# Substitutions in a nanobody against a DUF47 family protein

The target is a DUF47 family protein from Nitrososphaerota, or possibly one domain of it. The binder is a 116-residue nanobody (VHH), numbered sequentially rather than by an antibody scheme.

Target sequence: MKKYIIGATDVKIITLGLSIYREALLETARRFLSGYNVSHELKEAIHREVQALEELLSKMSPDSEFVLTSPDKETRSILMSGCRVFSEVFELVKSRLSEKVEKLDSKEIDYLEKRLKDLLESPVLLEA

Starting nanobody: EVQLVESGGGLVQAGGSLGLSCSASGLPLSGFYTGWYRQAPGKQREFVARISSFGVIRYADTVKGRFTISRDNAKNTVYLQMNSLKPEDTAVYYCSSSLVGRLEYWGQGTLVTVSS

Predicted structure:
């Protein structure tokens, strides 16, 4: 049995990314499925993806560590998707803030960038 | 049934331009991460360009400044405009669409040959 610990800051990154991903999926379902001849298989796949996200999120608290015990390939893939969504939103927010001349704490930005790099390259999350 | 169909491949001289398209049926591309990968003979498939559902665009370093990815939501199509082509760009180009690296769908590929 292999145990891996995801630290609290990384849990915040992942859970926010997964929450945004879930909302994007729900928006996709509302906006596009009503206007397209979308396959039944895709509709079911989106529903299953939302359910998987909600199940994993229900086990996580953004204020504490999260322990992975022998995580399977799907769990690792879902966690990685949270990291990727957070990374993309983070870049958009950074760009918008610098355009509006709002101040950013550069130490916090550097720290978050380091955490994102470590997560996106994590052997634990990348290995199936 | 979900299908991705690439078109626009062909033979072009070095320095020339070529536009690829990827048309989707059975899924809305605007809700997906859609991009291009390529595979040259004897090499591994490599990333070329991607546009995310959030509109974030990324390019491989080897194509930055020469290739442009774009999406037309009304036509459910993603494009790859390739300029200043080099013989090293010769490959089969694949369209791929996914939900953040999950639920991946792939096209059959379209061959681009760049002659010197």
């Amino acid at each position: 049995m292999k145990k891996y610990i995801i630290g609290a800051t990384d849990v915040k990154i992942i859970t926010l990314g997964l929450s945004i991903y879930r909302e994007a999926l729900l928006e996709t379902a509302r906006r596009f499925l009503s206007g397209y001849n979308v396959s039944h298989e895709l509709k079911e796949a989106i529903h299953r993806e939302v359910q998987a996200l909600e199940e994993l999120l229900s086990k996580m608290s953004p204020d504490s560590e999260f322990v992975l015990t022998s995580p399977d390939k799907e769990t690792r893939s879902i966690l990685m998707s949270g990291c990727r969504v957070f990374s993309e939103v983070f870049e958009l927010v950074k760009s918008r803030l610098s355009e509006k001349v709002e101040k950013l704490d550069s130490k916090e930005i550097d720290y978050l960038e380091k955490r994102l790099k470590d997560l996106l390259e994590s052997p634990v999350l990348l290995e199936a | 049934e979900v299908q991705l169909v690439e078109s626009g491949g062909g033979l072009v001289q070095a320095g020339g331009s070529l536009g690829l398209s990827c048309s989707a049926s059975g899924l809305p591309l605007s809700g997906f991460y859609t991009g291009w990968y390529r595979q040259a003979p004897g090499k591994q498939r490599e990333f070329v360009a991607r546009i995310s559902s959030f509109g974030v665009i990324r390019y491989a370093d080897t194509v930055k400044g020469r290739f442009t990815i774009s999406r037309d939501n009304a036509k459910n199509t993603v494009y790859l405009q390739m300029n200043s082509l080099k013989p090293e760009d010769t490959a089969v180009y694949y369209c791929s669409s996914s939900l953040v690296g999950r639920l991946e769908y792939w096209g059959q590929g379209t061959l681009v040959t760049v002659s010197s």

The site is mostly helical. It includes hydrophobic target residues such as Ile20, Tyr21, Leu42 and Val85, the acidic Glu49 and Glu88, and a loop from Tyr36 to Ser39. All structures and binding changes described here were computed, and none was confirmed by measurement.

Each round modified the current lead, the best design up to that point, which at first was the starting nanobody. Substitutions came in pairs, so an outcome belongs to both together.

## Round 1: G26T/G31L

In CDR1, Gly26 made a backbone-to-backbone hydrogen bond with target Ser39, and Gly31 grazed target Thr28. G26T/G31L loosened the predicted hold on the target, so the lead was kept.

Leu31 packed against target Thr28 and Phe32, but Thr26 lost the hydrogen bond. A β-branched side chain restricts the backbone, which may have prevented close pairing with the target loop.

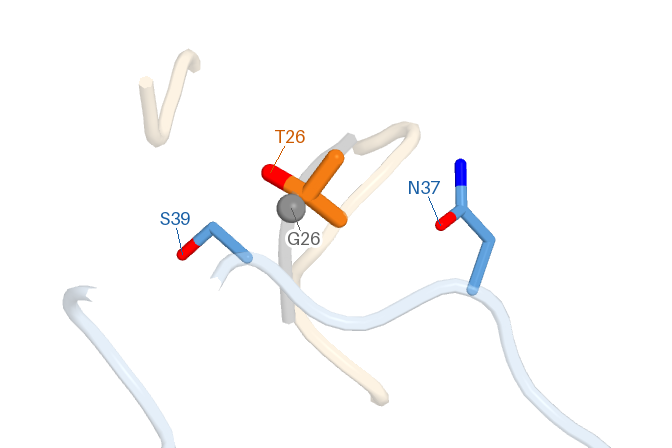
G26T near target Asn37 and Ser39, with the old side chain gray, the new one orange and target residues blue. In every panel, a dashed line is a polar contact in that particular model; some don't hold up in repeat predictions, and the text doesn't count them.

## Round 2: L27V/S30A

Also in CDR1, Leu27 brushed target Leu42, while Ser30 had no stable contact. Predicted binding after L27V/S30A was about the same, and the pair was not adopted.

Val27 rested against target Leu42, and Ala30 just reached target Phe32. These small hydrophobic contacts apparently added little.

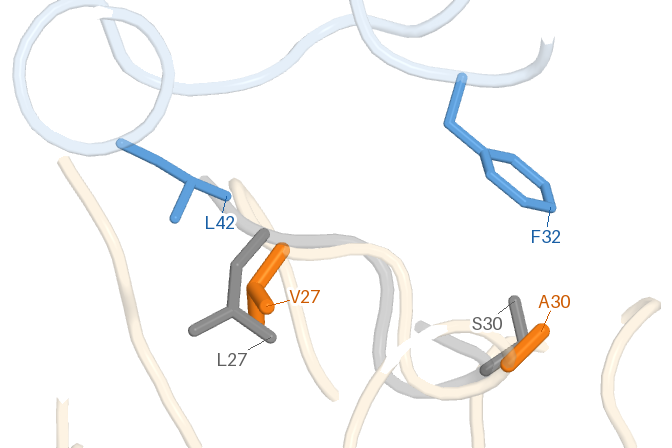
L27V/S30A beside target Phe32 and Leu42.

## Round 3: F32L/Y33L

The binder's Phe32, in CDR1, packed against target Leu42. Its neighbor Tyr33 lay against target Glu88 and hydrogen-bonded to it. Against the current lead, the F32L/Y33L variant was predicted to bind more weakly and was dropped.

It could not be placed reliably on the target, so its contacts are unknown. Removing both aromatic rings may have cost packing or altered the loop's shape.

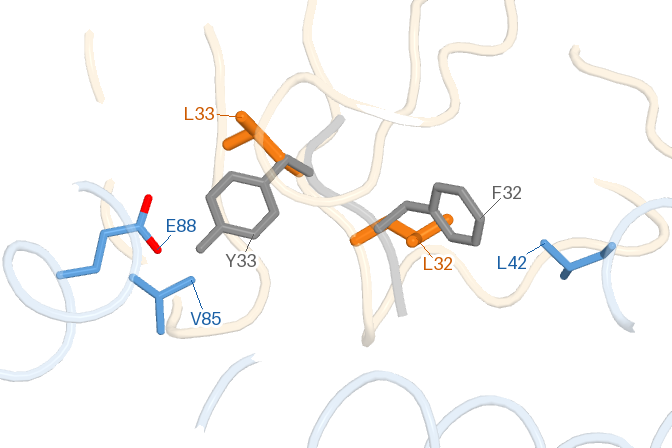
F32L/Y33L with target Leu42, Val85 and Glu88.

## Round 4: G26N/G31P

These substitutions replaced the same CDR1 glycines, one bonded to target Ser39 and one near target Thr28. Variant G26N/G31P showed a loss in computed affinity and was set aside.

Asn26 packed against target Asn37 and Val38, and Pro31 against Thr28, but the Ser39 bond was gone. Binder Phe32 also left target Leu42, and Tyr33 and Ser52 lost their hydrogen bonds to target Glu88. Such scattered losses suggest that the loops had shifted.

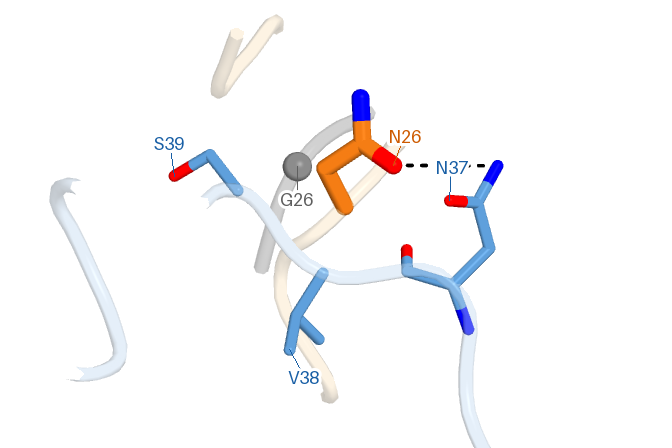
G26N beside target Asn37, Val38 and Ser39.

## Round 5: R102L/L103Y

In CDR3, Arg102 formed a salt bridge with target Glu49, hydrogen-bonded to Ser77 and packed against Ile78. Leu103 sat on target Ala45. R102L/L103Y left the modelled grip far looser, and the lead stood.

No dependable pose emerged. Leucine cannot replace arginine's charge or hydrogen bonding, and tyrosine may have been too bulky at 103.

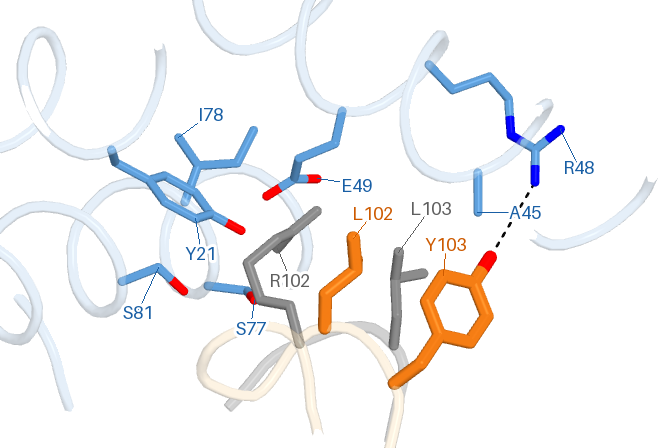
R102L/L103Y among target residues including Ala45, Glu49, Ser77 and Ile78.

## Round 6: P28L/F32Q

In CDR1, Pro28 lay against target Tyr36, and Phe32 against target Leu42. Binding after P28L/F32Q was predicted to be weaker, so neither substitution was kept.

The binding pose was again uncertain. Plausibly, the loop missed proline's rigidity, or polar glutamine was a poor partner for the target's leucine.

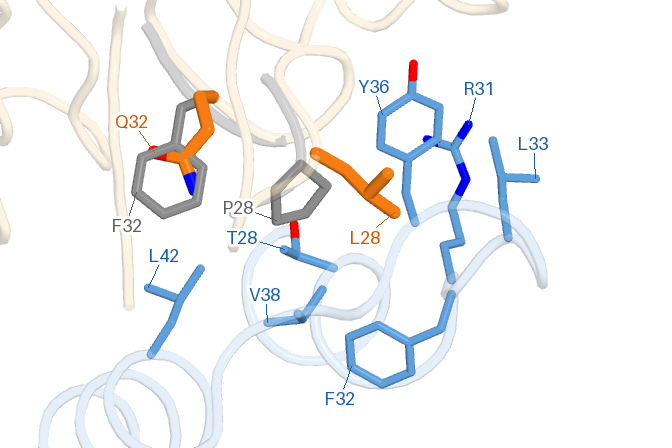
P28L/F32Q with target residues including Tyr36, Val38 and Leu42.

## Round 7: Y33E/S52L

Tyr33 of CDR1 and Ser52 of CDR2 both donated hydrogen bonds to target Glu88. The Y33E/S52L variant was predicted to bind more tightly and became the current lead.

Glu33 made no lasting contact, while Leu52 packed against Glu88. The backbone of binder Ser53 and Phe54 now hydrogen-bonded to that glutamate. Backbone NH groups can cradle a carboxylate without the cost of immobilizing flexible side chains, which may explain the gain.

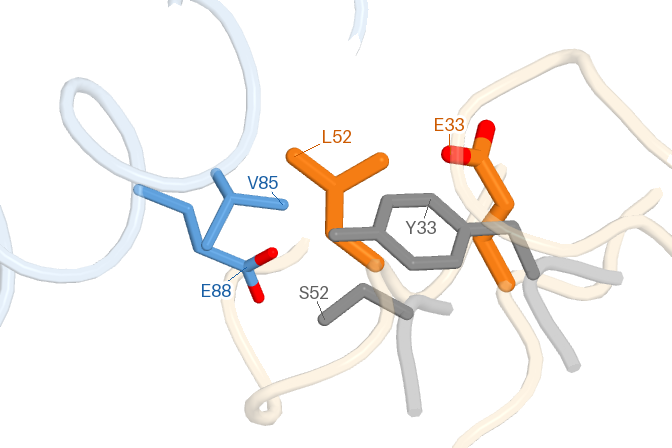
Y33E/S52L near target Val85 and Glu88.

## Round 8: G26A/S30D

In the new lead, Gly26 still paired with target Ser39, and Ser30 hydrogen-bonded to target Arg31. Variant G26A/S30D gave essentially no change in predicted affinity and was not carried forward.

Ala26 preserved the backbone bond, suggesting there was room for a methyl group. Asp30 formed a salt bridge with Arg31, but the cost of shedding water can cancel the benefit of such a pair.

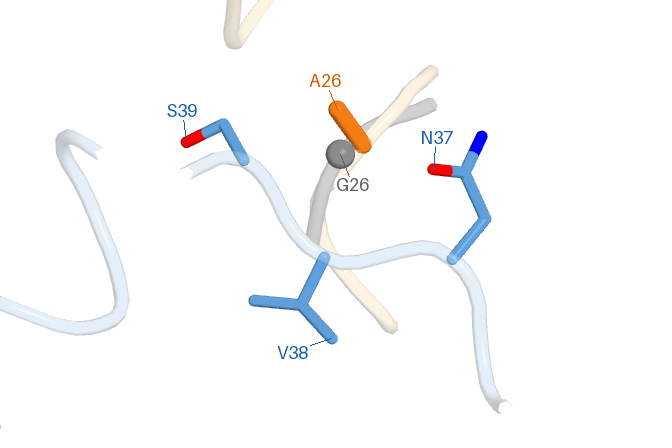
G26A beside target Asn37, Val38 and Ser39.

## Round 9: S53N/V100L

Ser53 in CDR2 bonded to target Glu88 through its backbone. Val100 in CDR3 nestled among target Tyr21, Ser81, Arg84 and Val85. S53N/V100L weakened the predicted hold and was discarded.

Asn53 kept the backbone bond. Leu100 gained a backbone hydrogen bond to Ser81 but no longer packed against Ser81 or Arg84, so the shorter valine may have fitted this hollow better.

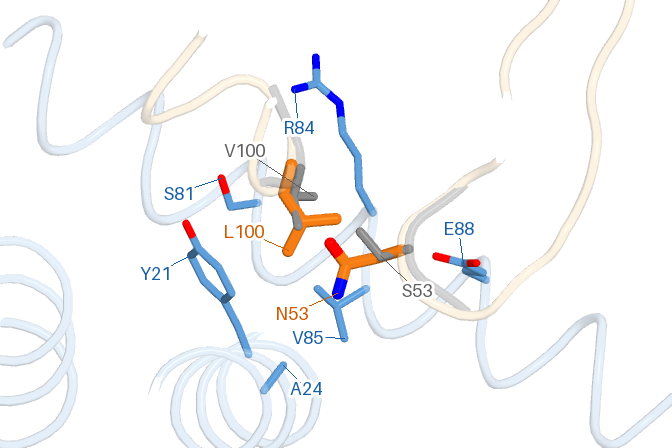
S53N/V100L with target residues including Tyr21, Ser81, Val85 and Glu88.

## Round 10: L27R/F32Y

In the current lead, CDR1 residues Leu27 and Phe32 both packed against target Leu42. Computed binding after L27R/F32Y was much weaker, and the lead was retained.

The variant had no trustworthy pose. Bringing a charge and a hydroxyl into a hydrophobic contact was a likely cause.

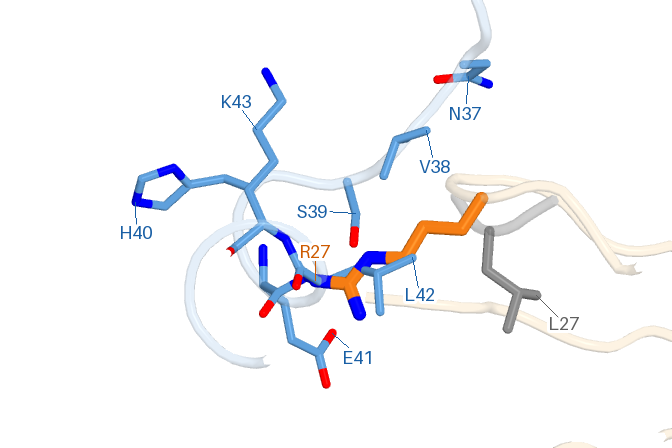
L27R, with the variant overlaid on the earlier design's pose, near target residues including Ser39, Glu41 and Leu42.

## Round 11: L52S/S53L

In CDR2, Leu52 packed against target Glu88, and the Ser53 backbone bonded to it. The L52S/S53L variant and the current lead were expected to bind about equally, so the lead stayed.

Ser52 regained its hydrogen bond to Glu88, while Leu53 only skimmed target Ala24 and Glu88. The backbone bonds from positions 53 to 56 disappeared, and binder Glu33 lay near the like-charged Glu88. The contacts do not readily explain the tie.

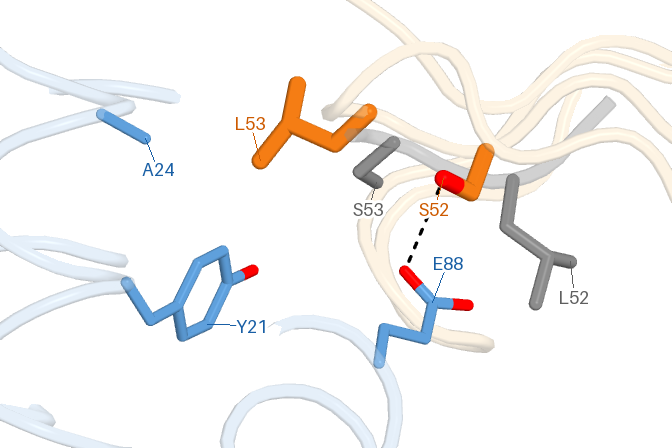
L52S/S53L near target Tyr21, Ala24 and Glu88.

## Round 12: S30Q/V56Y

Ser30 in CDR1 hydrogen-bonded to target Arg31. Val56 in CDR2 made a backbone bond to target Glu88 and packed against Glu88, Glu91 and Leu92. Variant S30Q/V56Y lost predicted affinity and was dropped.

Gln30 traded a side-chain hydrogen bond for packing against Arg31. Tyr56 kept valine's contacts, but the salt bridge between binder Arg58 and target Glu91 vanished, perhaps displaced by the larger ring.

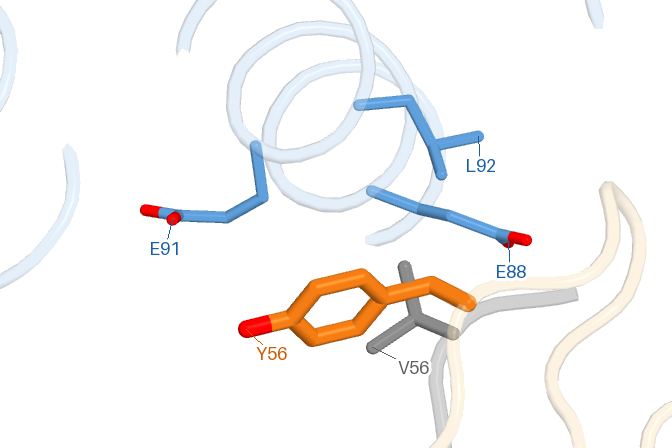
V56Y beside target Glu88, Glu91 and Leu92.

## Round 13: G55Y/V56E

Gly55 and Val56 both offered CDR2 backbone hydrogen bonds to target Glu88. G55Y/V56E left the modelled hold looser, and the lead was unchanged.

Neither new residue kept a stable contact. Binder Leu52 and Ser53 also let go of Glu88, and Phe54 left target Ile20. The turn may have needed glycine's flexibility, and Glu56 was probably repelled by target Glu88 and Glu91.

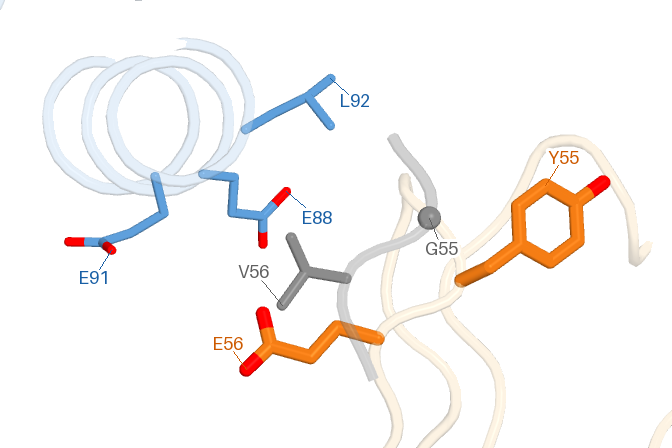
G55Y/V56E near target Glu88, Glu91 and Leu92.

## Round 14: L52Y/L103F

Leu52 in CDR2 rested on target Glu88, and Leu103 in CDR3 on target Ala45. Predicted binding after L52Y/L103F was far weaker, so the pair was rejected.

Tyr52 still packed against Glu88, and Phe103 reached target Leu42, Ala45 and Glu49. However, binder Val56 lost its bond to Glu88, and both Val56 and Arg58 lost contact with target Glu91. The rings may have pried the interface apart despite touching more of the target locally.

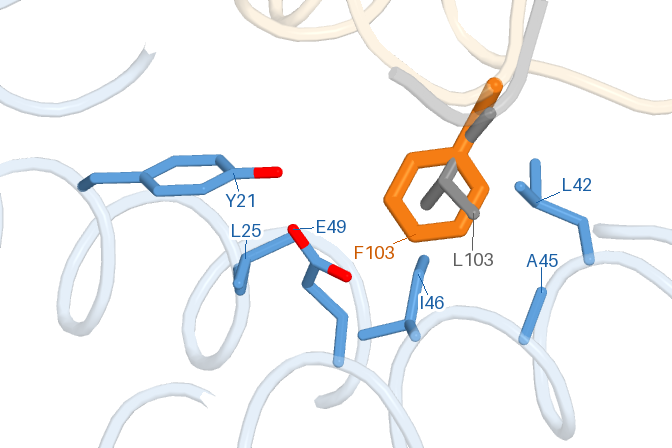
L103F among target residues including Leu42, Ala45 and Glu49.

## Round 15: G26V/Y105A

Gly26 held the CDR1 backbone bond to target Ser39, while Tyr105 in CDR3 lightly touched target Glu41 and Leu42. The G26V/Y105A variant was predicted to bind less tightly than the current lead, which stood.

Val26 lost the bond, as threonine and asparagine had, and Ala105 made no stable contact. Binder Phe32 and Arg102 also lost packing. Position 26 again appeared to have little room for anything beyond alanine.

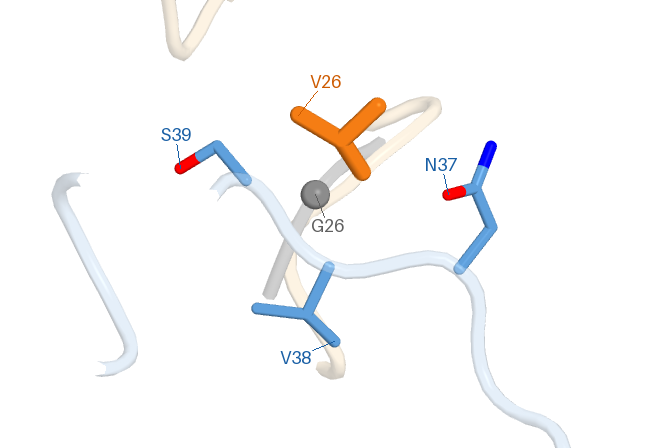
G26V beside target Asn37, Val38 and Ser39.

## Round 16: S53D/V56F

In CDR2, Ser53 and Val56 both bonded to target Glu88 through their backbones. Variant S53D/V56F showed a drop in computed affinity and was not kept.

Phe56 still packed against target Glu91 and Leu92, but both backbone bonds were lost, and Asp53 had no stable contact. As in round 13, an added acid close to Glu88, together with a bulky ring, probably unseated the loop.

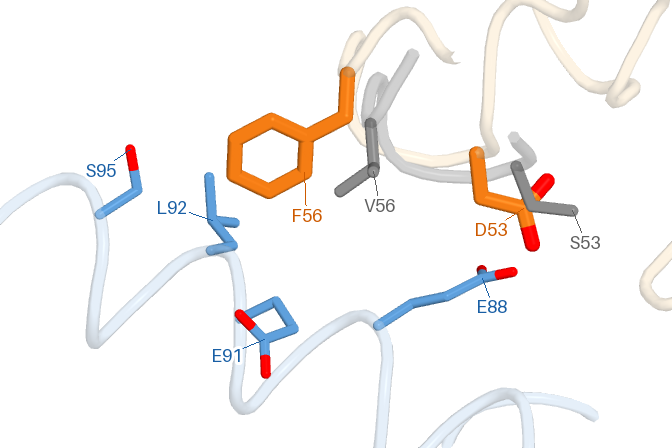
S53D/V56F with target Glu88, Glu91, Leu92 and Ser95.

## Round 17: G101N/R102K

In CDR3, Gly101 only grazed target Arg84, while Arg102 engaged target Glu49, Ser77 and Ile78. G101N/R102K tightened the predicted hold and became the current lead.

Asn101 hydrogen-bonded to the backbone and side chain of Ser77. Lys102 gave up the Ser77 and Ile78 contacts but formed salt bridges with target Glu49 and Glu74. The pair probably helped by adding polar contacts while preserving the positive charge.

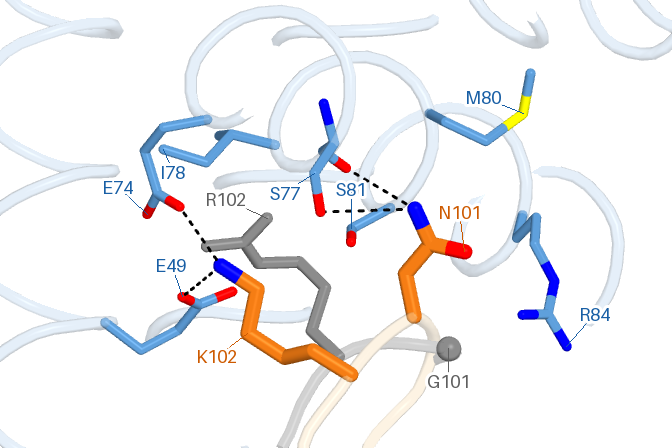
G101N/R102K among target residues including Glu49, Glu74, Ser77 and Arg84.

## Round 18: S53L/K102R

Ser53 in CDR2 bonded to target Glu88 through its backbone, and Lys102 in CDR3 bridged target Glu49 and Glu74. Binding after S53L/K102R was predicted to be stronger, and both substitutions were kept.

With Leu52 beside it, Leu53 retained the backbone bond it had lacked in round 11. Arg102 gave up Glu74 but recovered target Ser77 and Ile78, and binder Asn101 gained a hydrogen bond to the backbone of target Ser81. Better seating of CDR3 may have contributed, though the effect of Leu53 could not be separated.

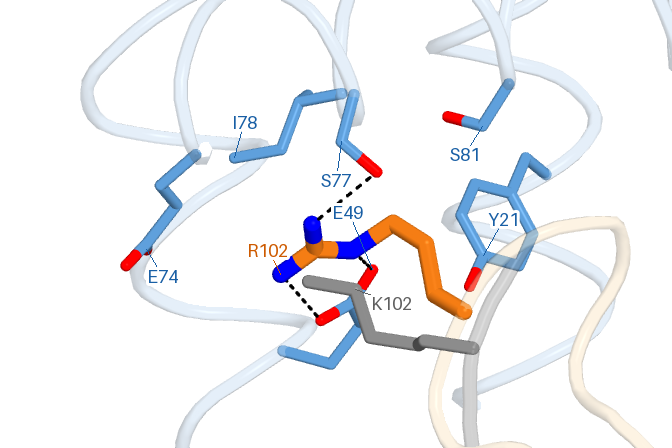
K102R with target residues including Glu49, Glu74, Ser77 and Ile78.

## The final design

The round 18 variant was the best overall, carrying Y33E/S52L/S53L/G101N relative to the start. It was predicted to bind far better than the starting nanobody, with a confidently modelled interface.

Final nanobody: EVQLVESGGGLVQAGGSLGLSCSASGLPLSGFETGWYRQAPGKQREFVARILLFGVIRYADTVKGRFTISRDNAKNTVYLQMNSLKPEDTAVYYCSSSLVNRLEYWGQGTLVTVSS

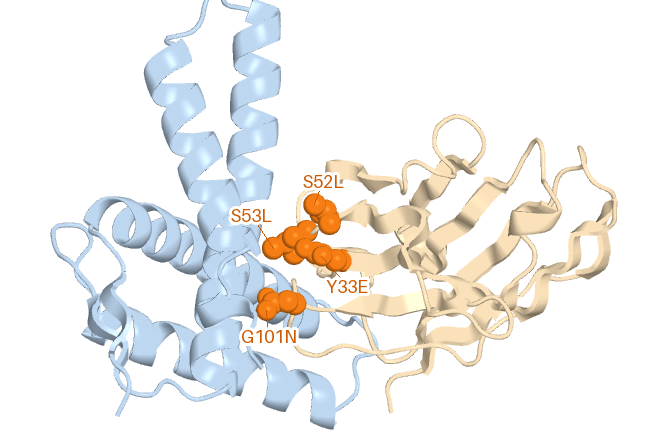
The whole final complex, with the target pale blue, the binder pale orange and side chains that differ from the start as orange spheres.

## What the predictions favor on this target

Around target Glu88, the predictions favored a CDR2 loop offering backbone hydrogen bonds from positions 53 to 56. The best design had leucines at 52 and 53, Phe54 against target Ile20, Ala24 and Val89, glycine at 55, a compact valine at 56, and Arg58 paired with target Glu91. Binder Glu33 remained close to the like-charged Glu88, so its presence does not show that an acid is useful there.

In CDR3, they favored Leu99 and Val100 against the surface around target Tyr21, a hydrogen-bonding asparagine at 101 for target Ser77 and Ser81, a positive charge at 102 for target Glu49, and leucine at 103. In CDR1, they favored glycine or alanine at 26 to pair with target Ser39, Pro28 against target Tyr36, and hydrophobic residues at 27 and 32 against target Leu42.

The changes to avoid, each seen only as part of a pair, were larger side chains at 26 or 31, replacement of binder Phe32, acids at 53 or 56, aromatic rings at 52, 55, 56 or 103, and loss of the charge at 102.